Q: What surface does this minibinder cover on its target, bis(5'-nucleosyl)-tetraphosphatase [asymmetrical] from Candidatus Verstraetearchaeota?

Target sequence: MYLKKEKSAGFLIFKKDNNTIKYLFLKSKGRYDVPKGVQETGESEFEAALRELREETGINEVKVIPLFKKKIEYFYRLGKDNIKKEVTYFLGETNVDDIKVSKEHDGYEWLTKEEVFSKIKYENIRRLVEDAEKFIKNLNKEDV

Starting binder, 76 residues: DDDELLEDLIEQLDFLGKNTTPKEIKKLYRQIVKKFKNNPKRIPEYLKVILKMYEKKTGKSITAEEFLKEVEKDEQ

Computed backbone of the complex, before any changes:
């Protein structure tokens, strides 16, 4: 039995819309995904996340929110292999309205936290968004 | 993990130095102080990274003392 590792990195992207925080999700055949992709040899997690963000969404200018980094682990079976997939997520804000989805996805959607909980069945993604929203709201408190 | 956050900031130094304002860099320092108020001995390590980030953005060397004065001015 083999345990193989796959490392990916991505960005949870948000925008502020009239005191509402919305998060960017890419769509593929009824599934929602946070922008992410496999980390290449010689890349840091952060470099991979930025590259994948540009490739999958066309976002080149992101305001990175420092001090936020979350890892999500999955385990699944592919043939005889057991795969440990690890995705590291950074947090970024954008004011770009024009999302240019890569051809591997069929759309995108901006979701509130409540909509994420309603539409997305993966508990780890729900917690990622919950943690991000708490973090973002605490940043606003420090501005006062 | 405190060590992981420091490594992350070091990794992000060039990006943040180019893409943040001096005011935002000072705010980041305040966030670090708040986050580590119960373990403040690590704050000087973070300050070193913050100073490099500030120098990269402003093009000027700044001492820790000078930077901290700038942070205090913004808190008024």
């Amino acid at each position: 039995m083999y345990l193989k590792k796959e490392k990916s990195a991505g960005f949870l992207i948000f925008k502020k819309d009239n005191n509402t925080i919305k998060y960017l999700f890419l769509k593929s055949k009824g599934r929602y995904d946070v922008p992410k992709g496999v980390q290449e040899t010689g890349e840091s997690e952060f470099e991979a996340a930025l590259r994948e963000l540009r490739e999958e969404t066309g976002i080149n200018e992101v305001k990175v929110i420092p001090l936020f980094k979350k890892k999500i682990e999955y385990f699944y079976r592919l043939g005889k292999d057991n795969i440990k997939k690890e995705v590291t997520y950074f947090l970024g804000e954008t004011n770009v309205d024009d999302i240019k989805v890569s051809k591997e996805h069929d759309g995108y959607e901006w979701l509130t936290k409540e909509e994420v909980f309603s539409k997305i069945k993966y508990e780890n993604i729900r917690r990622l968004v919950e943690d991000a929203e708490k973090f973002i709201k605490n940043l606003n408190k420090e501005d006062v | 993990d405190d060590d992981e956050l420091l490594e992350d900031l070091i990794e992000q130094l060039d990006f943040l130095g180019k893409n943040t304002t001096p005011k935002e860099i000072k705010k980041l320092y305040r966030q670090i102080v708040k986050k580590f108020k119960n373990n403040p001995k690590r704050i000087p390590e973070y300050l070193k990274v913050i100073l490099k980030m500030y120098e990269k953005k402003t093009g000027k060397s700044i001492t820790a003392e000078e930077f901290l004065k700038e942070v205090e001015k913004d808190e008024q």

A: Its first two helices lie across a hydrophobic patch formed by the target's helical Phe46 and Leu50 and a loop carrying Val64, Pro66 and Leu67. The target's Ser44, Lys63, Lys69 and Lys71 provide a polar rim. All structures and binding changes here are computed predictions, not measurements. Each mutant is compared with the reference, the best design so far.

Q: The binder's Gln12, in helix 1, rests against the target's Phe46. Is the Q12Y mutant a stronger or weaker binder than the starting design?

A: Weaker, by prediction. No reliable pose emerges, so its contacts are unknown. A large, rigid ring may be hard to fit beside Phe46.

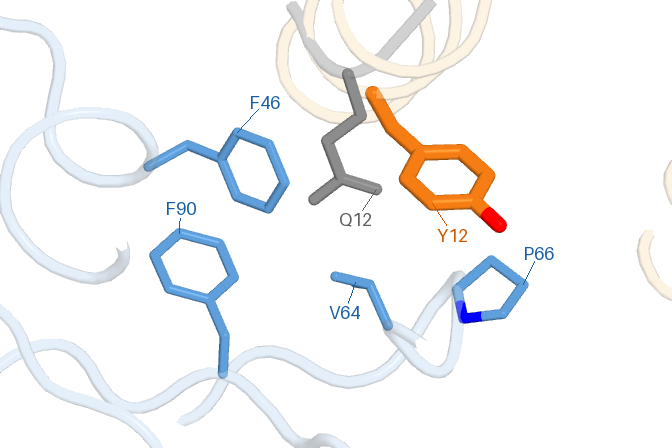
Q12Y near the target's Phe46, Val64, Pro66 and Phe90, with the old side chain gray, the new one orange and target residues blue. Dashes in these pictures mark polar contacts in a single prediction; the text counts only contacts that most of the models share.

Q: In helix 2, the binder's Gln31 touches the target's Leu139. What does Q31N do to affinity?

A: It leaves predicted affinity about where it is. Asparagine still reaches Leu139, so the shorter amide seems to serve equally well. The reference stays.

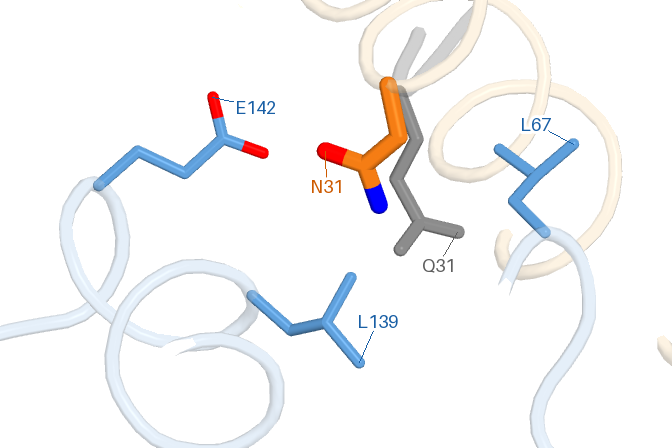
Q31N with the target's Leu67, Leu139 and Glu142.

Q: Leu28, also in binder helix 2, sits against the target's Pro66 and Leu67. In what direction, if any, would L28A move binding?

A: Sharply downward in the prediction, with no dependable pose. Alanine probably leaves a gap where leucine covers these nonpolar loop residues.

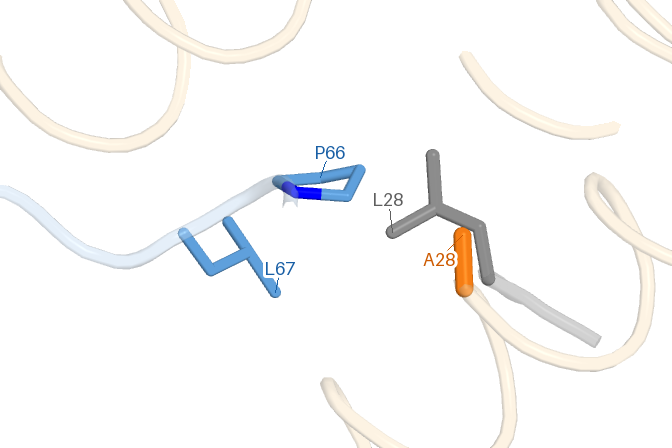
L28A with the target's Pro66 and Leu67.

Q: Its neighbor Lys27 has no lasting contact with the target. Quick check on K27R: gain, loss or wash?

A: A predicted wash, so it is not kept. Arginine does form a salt bridge with Asp143, near the end of the target chain, but an exposed ion pair may gain little over contact with water.

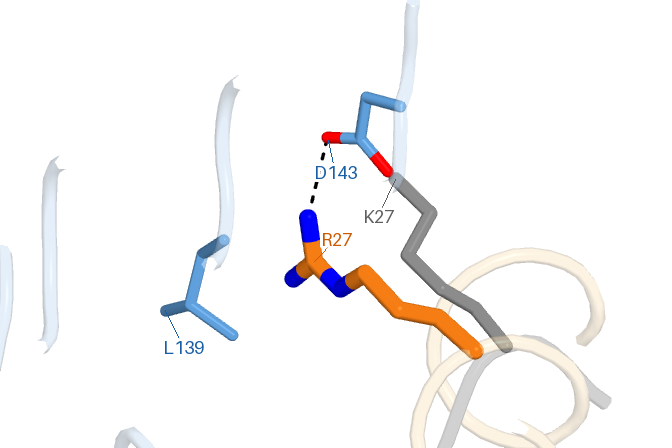
K27R with the target's Leu139 and Asp143.

Q: Leu16, in binder helix 1, only grazes the target's Val64 and Pro66. If we introduced L16Q, should we expect the binder to improve?

A: Yes, improvement is expected, and this mutant becomes the reference. Gln16 lies against Val64 and hydrogen bonds to its backbone, while the binder's Gln12 now touches Val64 too. A loop can leave backbone groups available for pairing, and an amide likely satisfies one that leucine cannot.

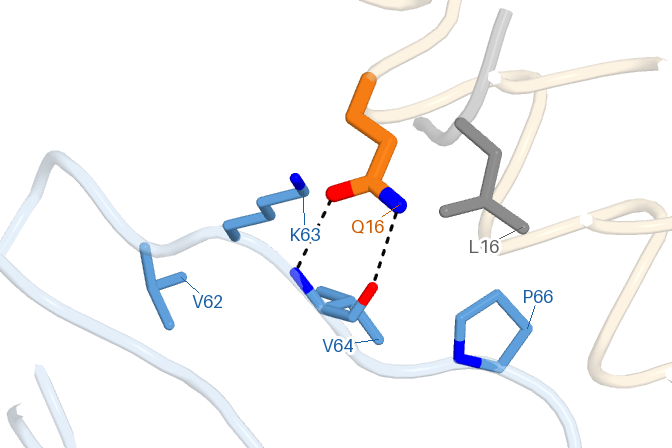
L16Q with the target's Val62, Lys63, Val64 and Pro66.

Q: In binder helix 1, Asp8 leans on the target's Lys69 and forms a salt bridge with it, close to Glu45. Glu11 hydrogen bonds to the target's Ser44 and touches Phe46, near Glu47. What consequence do D8N and E11A together have for binding?

A: Predicted binding becomes much weaker, and the pose is uncertain. Removing the salt bridge and hydrogen bond may cost more than is saved by easing repulsion from the target's glutamates. The two mutations' shares cannot be separated.

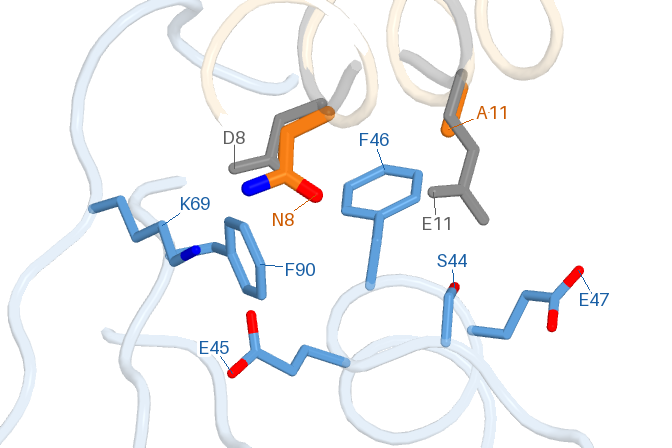
D8N and E11A with the target's Ser44, Glu45, Phe46, Glu47, Lys69 and Phe90.

Q: Phe15 in binder helix 1 nestles among the target's Phe46, Leu50, Val62 and Val64, while Lys34 in helix 2 brushes Asn138 and Glu142. Is the F15Y, K34R mutant stronger or weaker than the reference?

A: Stronger, as modelled, and both mutations carry forward. Tyr15 retains the ring's packing and adds a hydrogen bond to the backbone of Val62, whereas Arg34 only skims Asn138. The new hydroxyl is the likelier explanation, though neither mutation is tried alone.

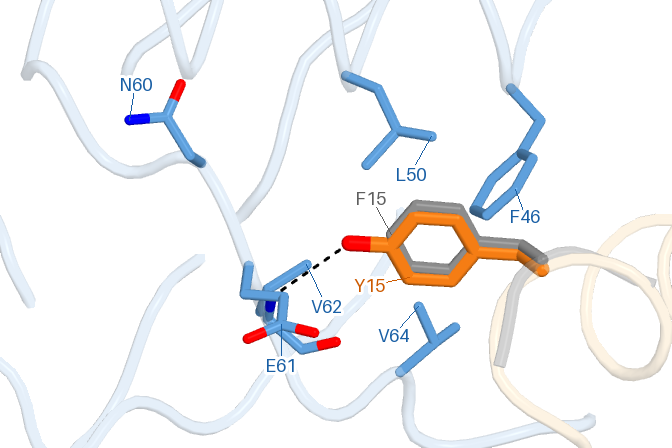
F15Y with the target's Phe46, Leu50, Asn60, Glu61, Val62 and Val64.

Q: The binder's Gln16 holds the target's Val64 backbone, and Glu24 in helix 2 forms a salt bridge with the target's Lys63. What does Q16Y with E24R do to affinity?

A: It greatly reduces predicted affinity, leaving no trustworthy pose. Tyrosine may be too bulky to reproduce the amide's hydrogen bond, and arginine brings positive charge toward a lysine. Either or both could be responsible.

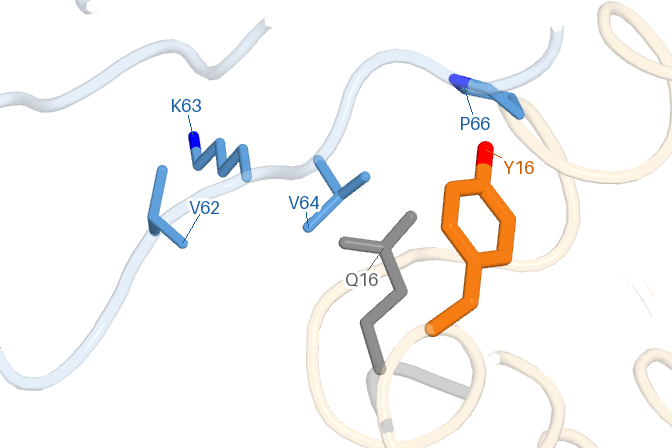
Q16Y with the target's Val62, Lys63, Val64 and Pro66.

Q: Lys35, in binder helix 2, just reaches the target's Leu67. Which way, if any, would K35Q move binding?

A: Predicted binding stays put, as does the reference. Gln35 settles against Leu67 and hydrogen bonds to its backbone, and the binder's Gln31 gains a hydrogen bond to the backbone of Pro66. These added contacts do not explain the flat result.

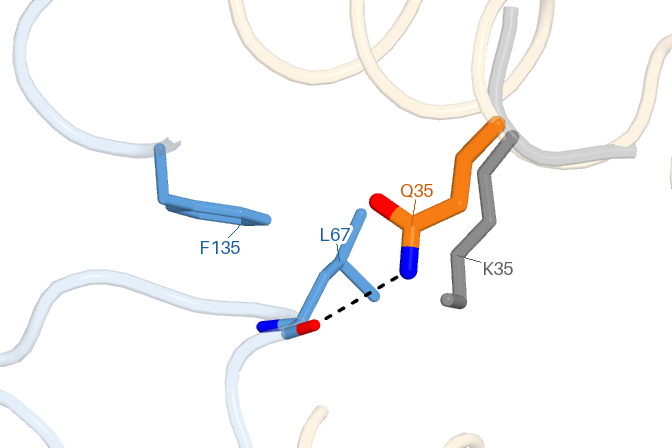
K35Q with the target's Leu67 and Phe135.

Q: Back to the binder's Glu24 and its salt bridge with the target's Lys63. E24K alone: gain, loss or wash?

A: A predicted loss. Lys24 finds no steady partner on the target. The missing ion pair is the likely cause, which suggests that E24R also contributes to the decline of the earlier double mutant.

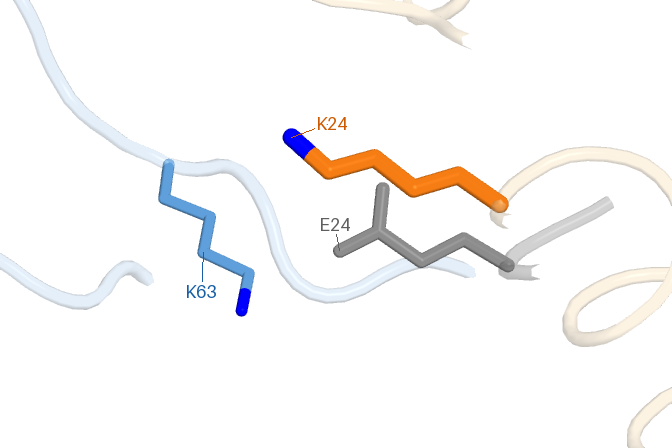
E24K with the target's Lys63.

Q: The binder's Asp8 pairs with the target's Lys69, and Tyr15 covers the hydrophobic patch while bonding to the Val62 backbone. With D8E and Y15D, should we expect improvement?

A: No, expect a steep decline, with no convincing pose. Aspartate at position 15 removes the ring and puts a charge against nonpolar residues, which is plausibly the larger harm. D8E preserves charge, but its extra length cannot be assumed harmless.

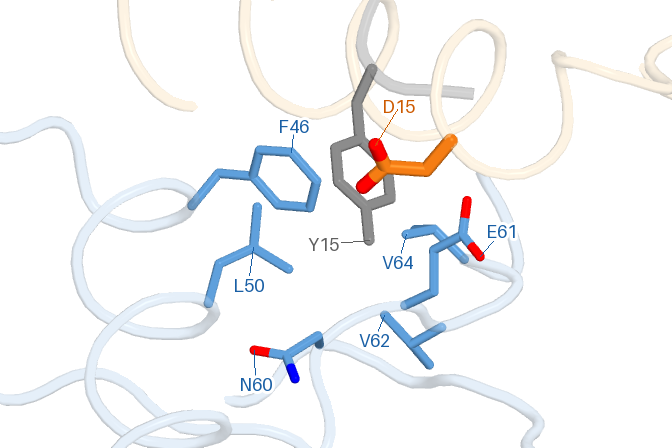
Y15D, laid onto the earlier design's pose, with the target's Phe46, Leu50, Asn60, Glu61, Val62 and Val64.

Q: Again take the binder's Tyr15, with its packing and backbone bond, and Arg34, which skims the target's Asn138. What consequence do Y15W and R34Q have?

A: Binding becomes weaker in the prediction. Trp15 touches the same hydrophobic residues but loses the bond to Val62, and Gln34 only brushes the target's Glu142. This fits a useful role for the tyrosine hydroxyl, although position 34 again changes with it.

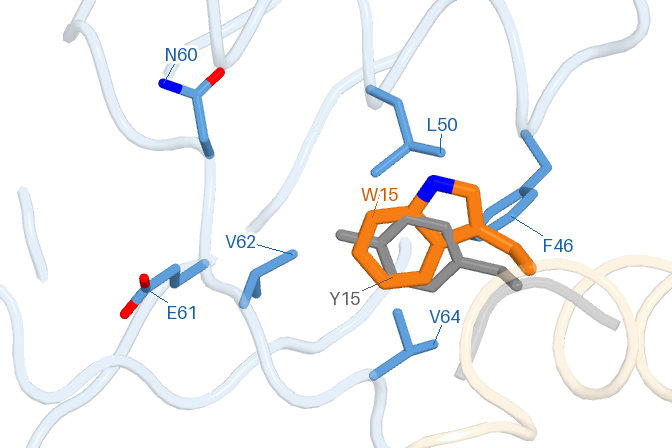
Y15W with the target's Phe46, Leu50, Asn60, Glu61, Val62 and Val64.

Q: The binder's Gln12 now contacts the target's Phe46 and Val64. Is Q12I stronger or weaker than the reference?

A: It is predicted to be stronger and becomes the new reference. Ile12 keeps those contacts and also reaches Pro66. A compact hydrocarbon side chain seems to suit this nonpolar hollow better than either a polar amide or the bulkier tyrosine.

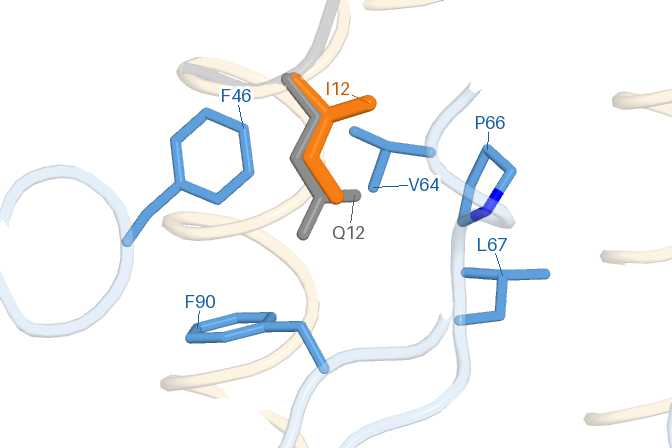
Q12I with the target's Phe46, Val64, Pro66, Leu67 and Phe90.

Q: Next door, the binder's Glu11 bonds to the target's Ser44 and lies against Phe46. What does E11P do to affinity?

A: It lowers computed affinity. Pro11 loses the Ser44 bond and hardly meets Phe46, and proline may also distort helix 1. The binder's Tyr15 gains a hydrogen bond to the target's Asn60 backbone, apparently without making up the difference.

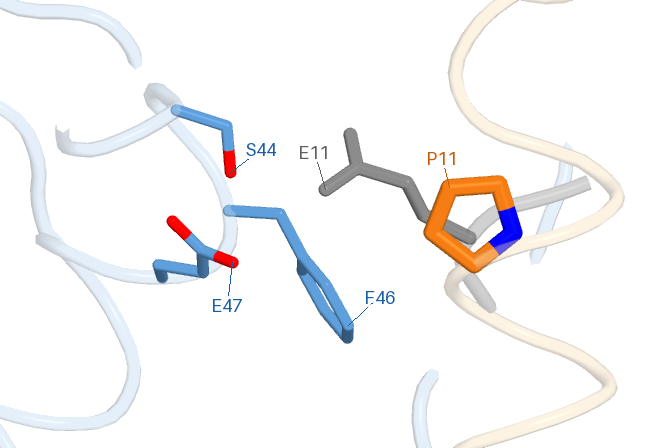
E11P with the target's Ser44, Phe46 and Glu47.

Q: The binder's Ile10 makes no regular target contact, while Glu11, for all its bonding to Ser44, sits near the target's like-charged Glu47. In what direction would I10S with E11K move binding?

A: Downward, the prediction says. Ser10 still makes no steady contact, and Lys11 rests on Ser44 and Phe46 without the hydrogen bond or any salt bridge to Glu47. That lost bond may matter more than the relieved repulsion, though serine could also destabilize the helix.

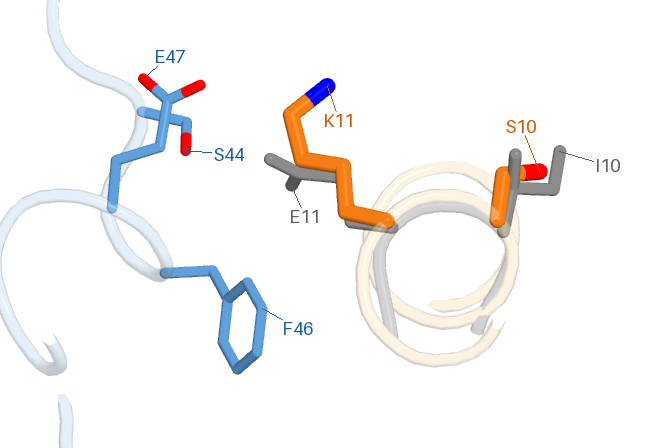
E11K and I10S with the target's Ser44, Phe46 and Glu47.

Q: In the reference, Leu9 of binder helix 1 makes only glancing contact with the target's Pro66. Is L9F a gain, a loss or a wash?

A: A wash, as computed, and it is not adopted. Phe9 presses against Pro66 and Leu67, and the binder's Tyr46 also reaches Leu67. However, the binder's Leu28 and Ile32 lose their hold on Leu67, so the packing seems merely redistributed.

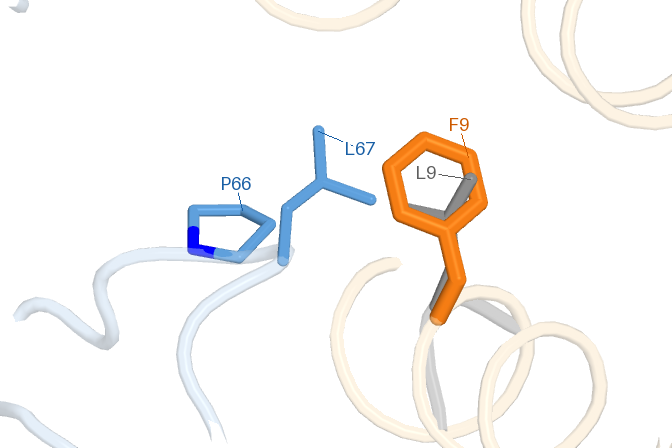
L9F with the target's Pro66 and Leu67.

Q: The binder's Leu28 still covers the target's Pro66 and Leu67 in the reference. Should we expect L28R to improve things?

A: No, expect a large decline, and the pose cannot be placed with confidence. Arginine supplies length but would bring a charge onto a nonpolar surface. Together with the alanine mutant, this suggests the site needs both bulk and hydrophobicity.

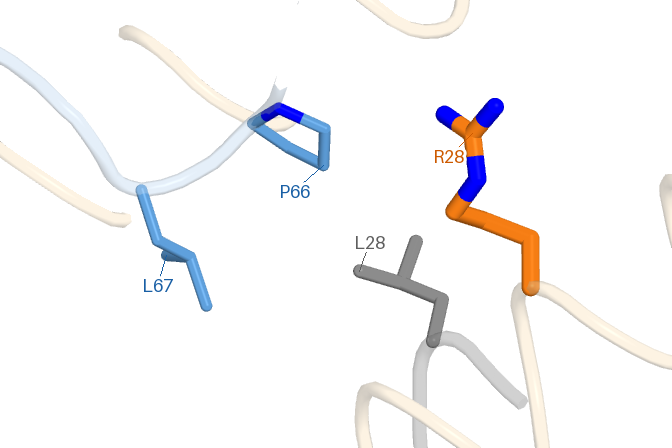
L28R with the target's Pro66 and Leu67.

Q: The binder's Asp8 forms its salt bridge with the target's Lys69 and also touches Phe90, with Glu45 close by. What consequence does D8W have for binding?

A: Modelled binding becomes far weaker. Trp8 spreads over the target's Phe46, Pro66, Leu67, Phe68, Lys69 and Phe90, but the salt bridge is gone and the binder's Ile12 loses touch with Pro66. The ring probably crowds a well-fitted neighbor while giving up a useful charge pair.

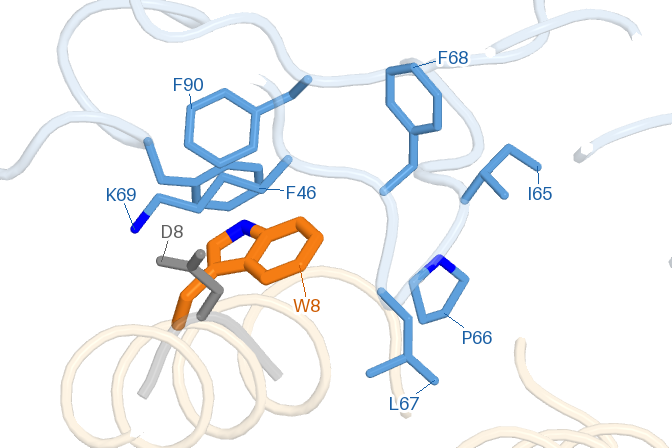
D8W with the target's Phe46, Ile65, Pro66, Leu67, Phe68, Lys69 and Phe90.

Q: Which design comes out best overall?

A: The one carrying Q12I, F15Y, L16Q and K34R. It is predicted to bind far better than the starting design, and its interface is modelled with confidence.

Final binder: DDDELLEDLIEILDYQGKNTTPKEIKKLYRQIVRKFKNNPKRIPEYLKVILKMYEKKTGKSITAEEFLKEVEKDEQ

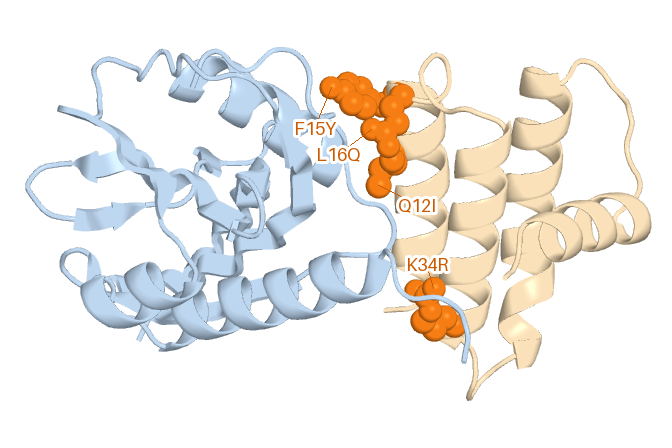
The final complex, with the target pale blue, the binder pale orange and side chains that differ from the start as orange spheres.

Q: What does this target want from a binder?

A: The predictions favor a closely fitted hydrophobic center: isoleucine at binder position 12 against the target's Phe46, Val64 and Pro66, leucine at 28 against Pro66 and Leu67, and an aromatic ring at 15 over Phe46 and Leu50. Alongside it, they favor hydrogen bonds to the target's loop backbone, from glutamine at 16 to Val64 and probably from tyrosine at 15 to Val62.

At the rim, they favor acidic binder residues, with Asp8 facing the target's Lys69, Glu24 facing Lys63 and Glu11 bonding to Ser44. The binder's Glu4 also pairs with Lys69 and Lys71, though it is never varied. The changes tried at binder positions 9, 27, 31 and 35 make little predicted difference, even when they add contacts.

The predictions argue against large rings at 8 or 12, a small side chain at 28, charges in the hydrophobic center, proline at 11, and positive residues in place of the rim's acids.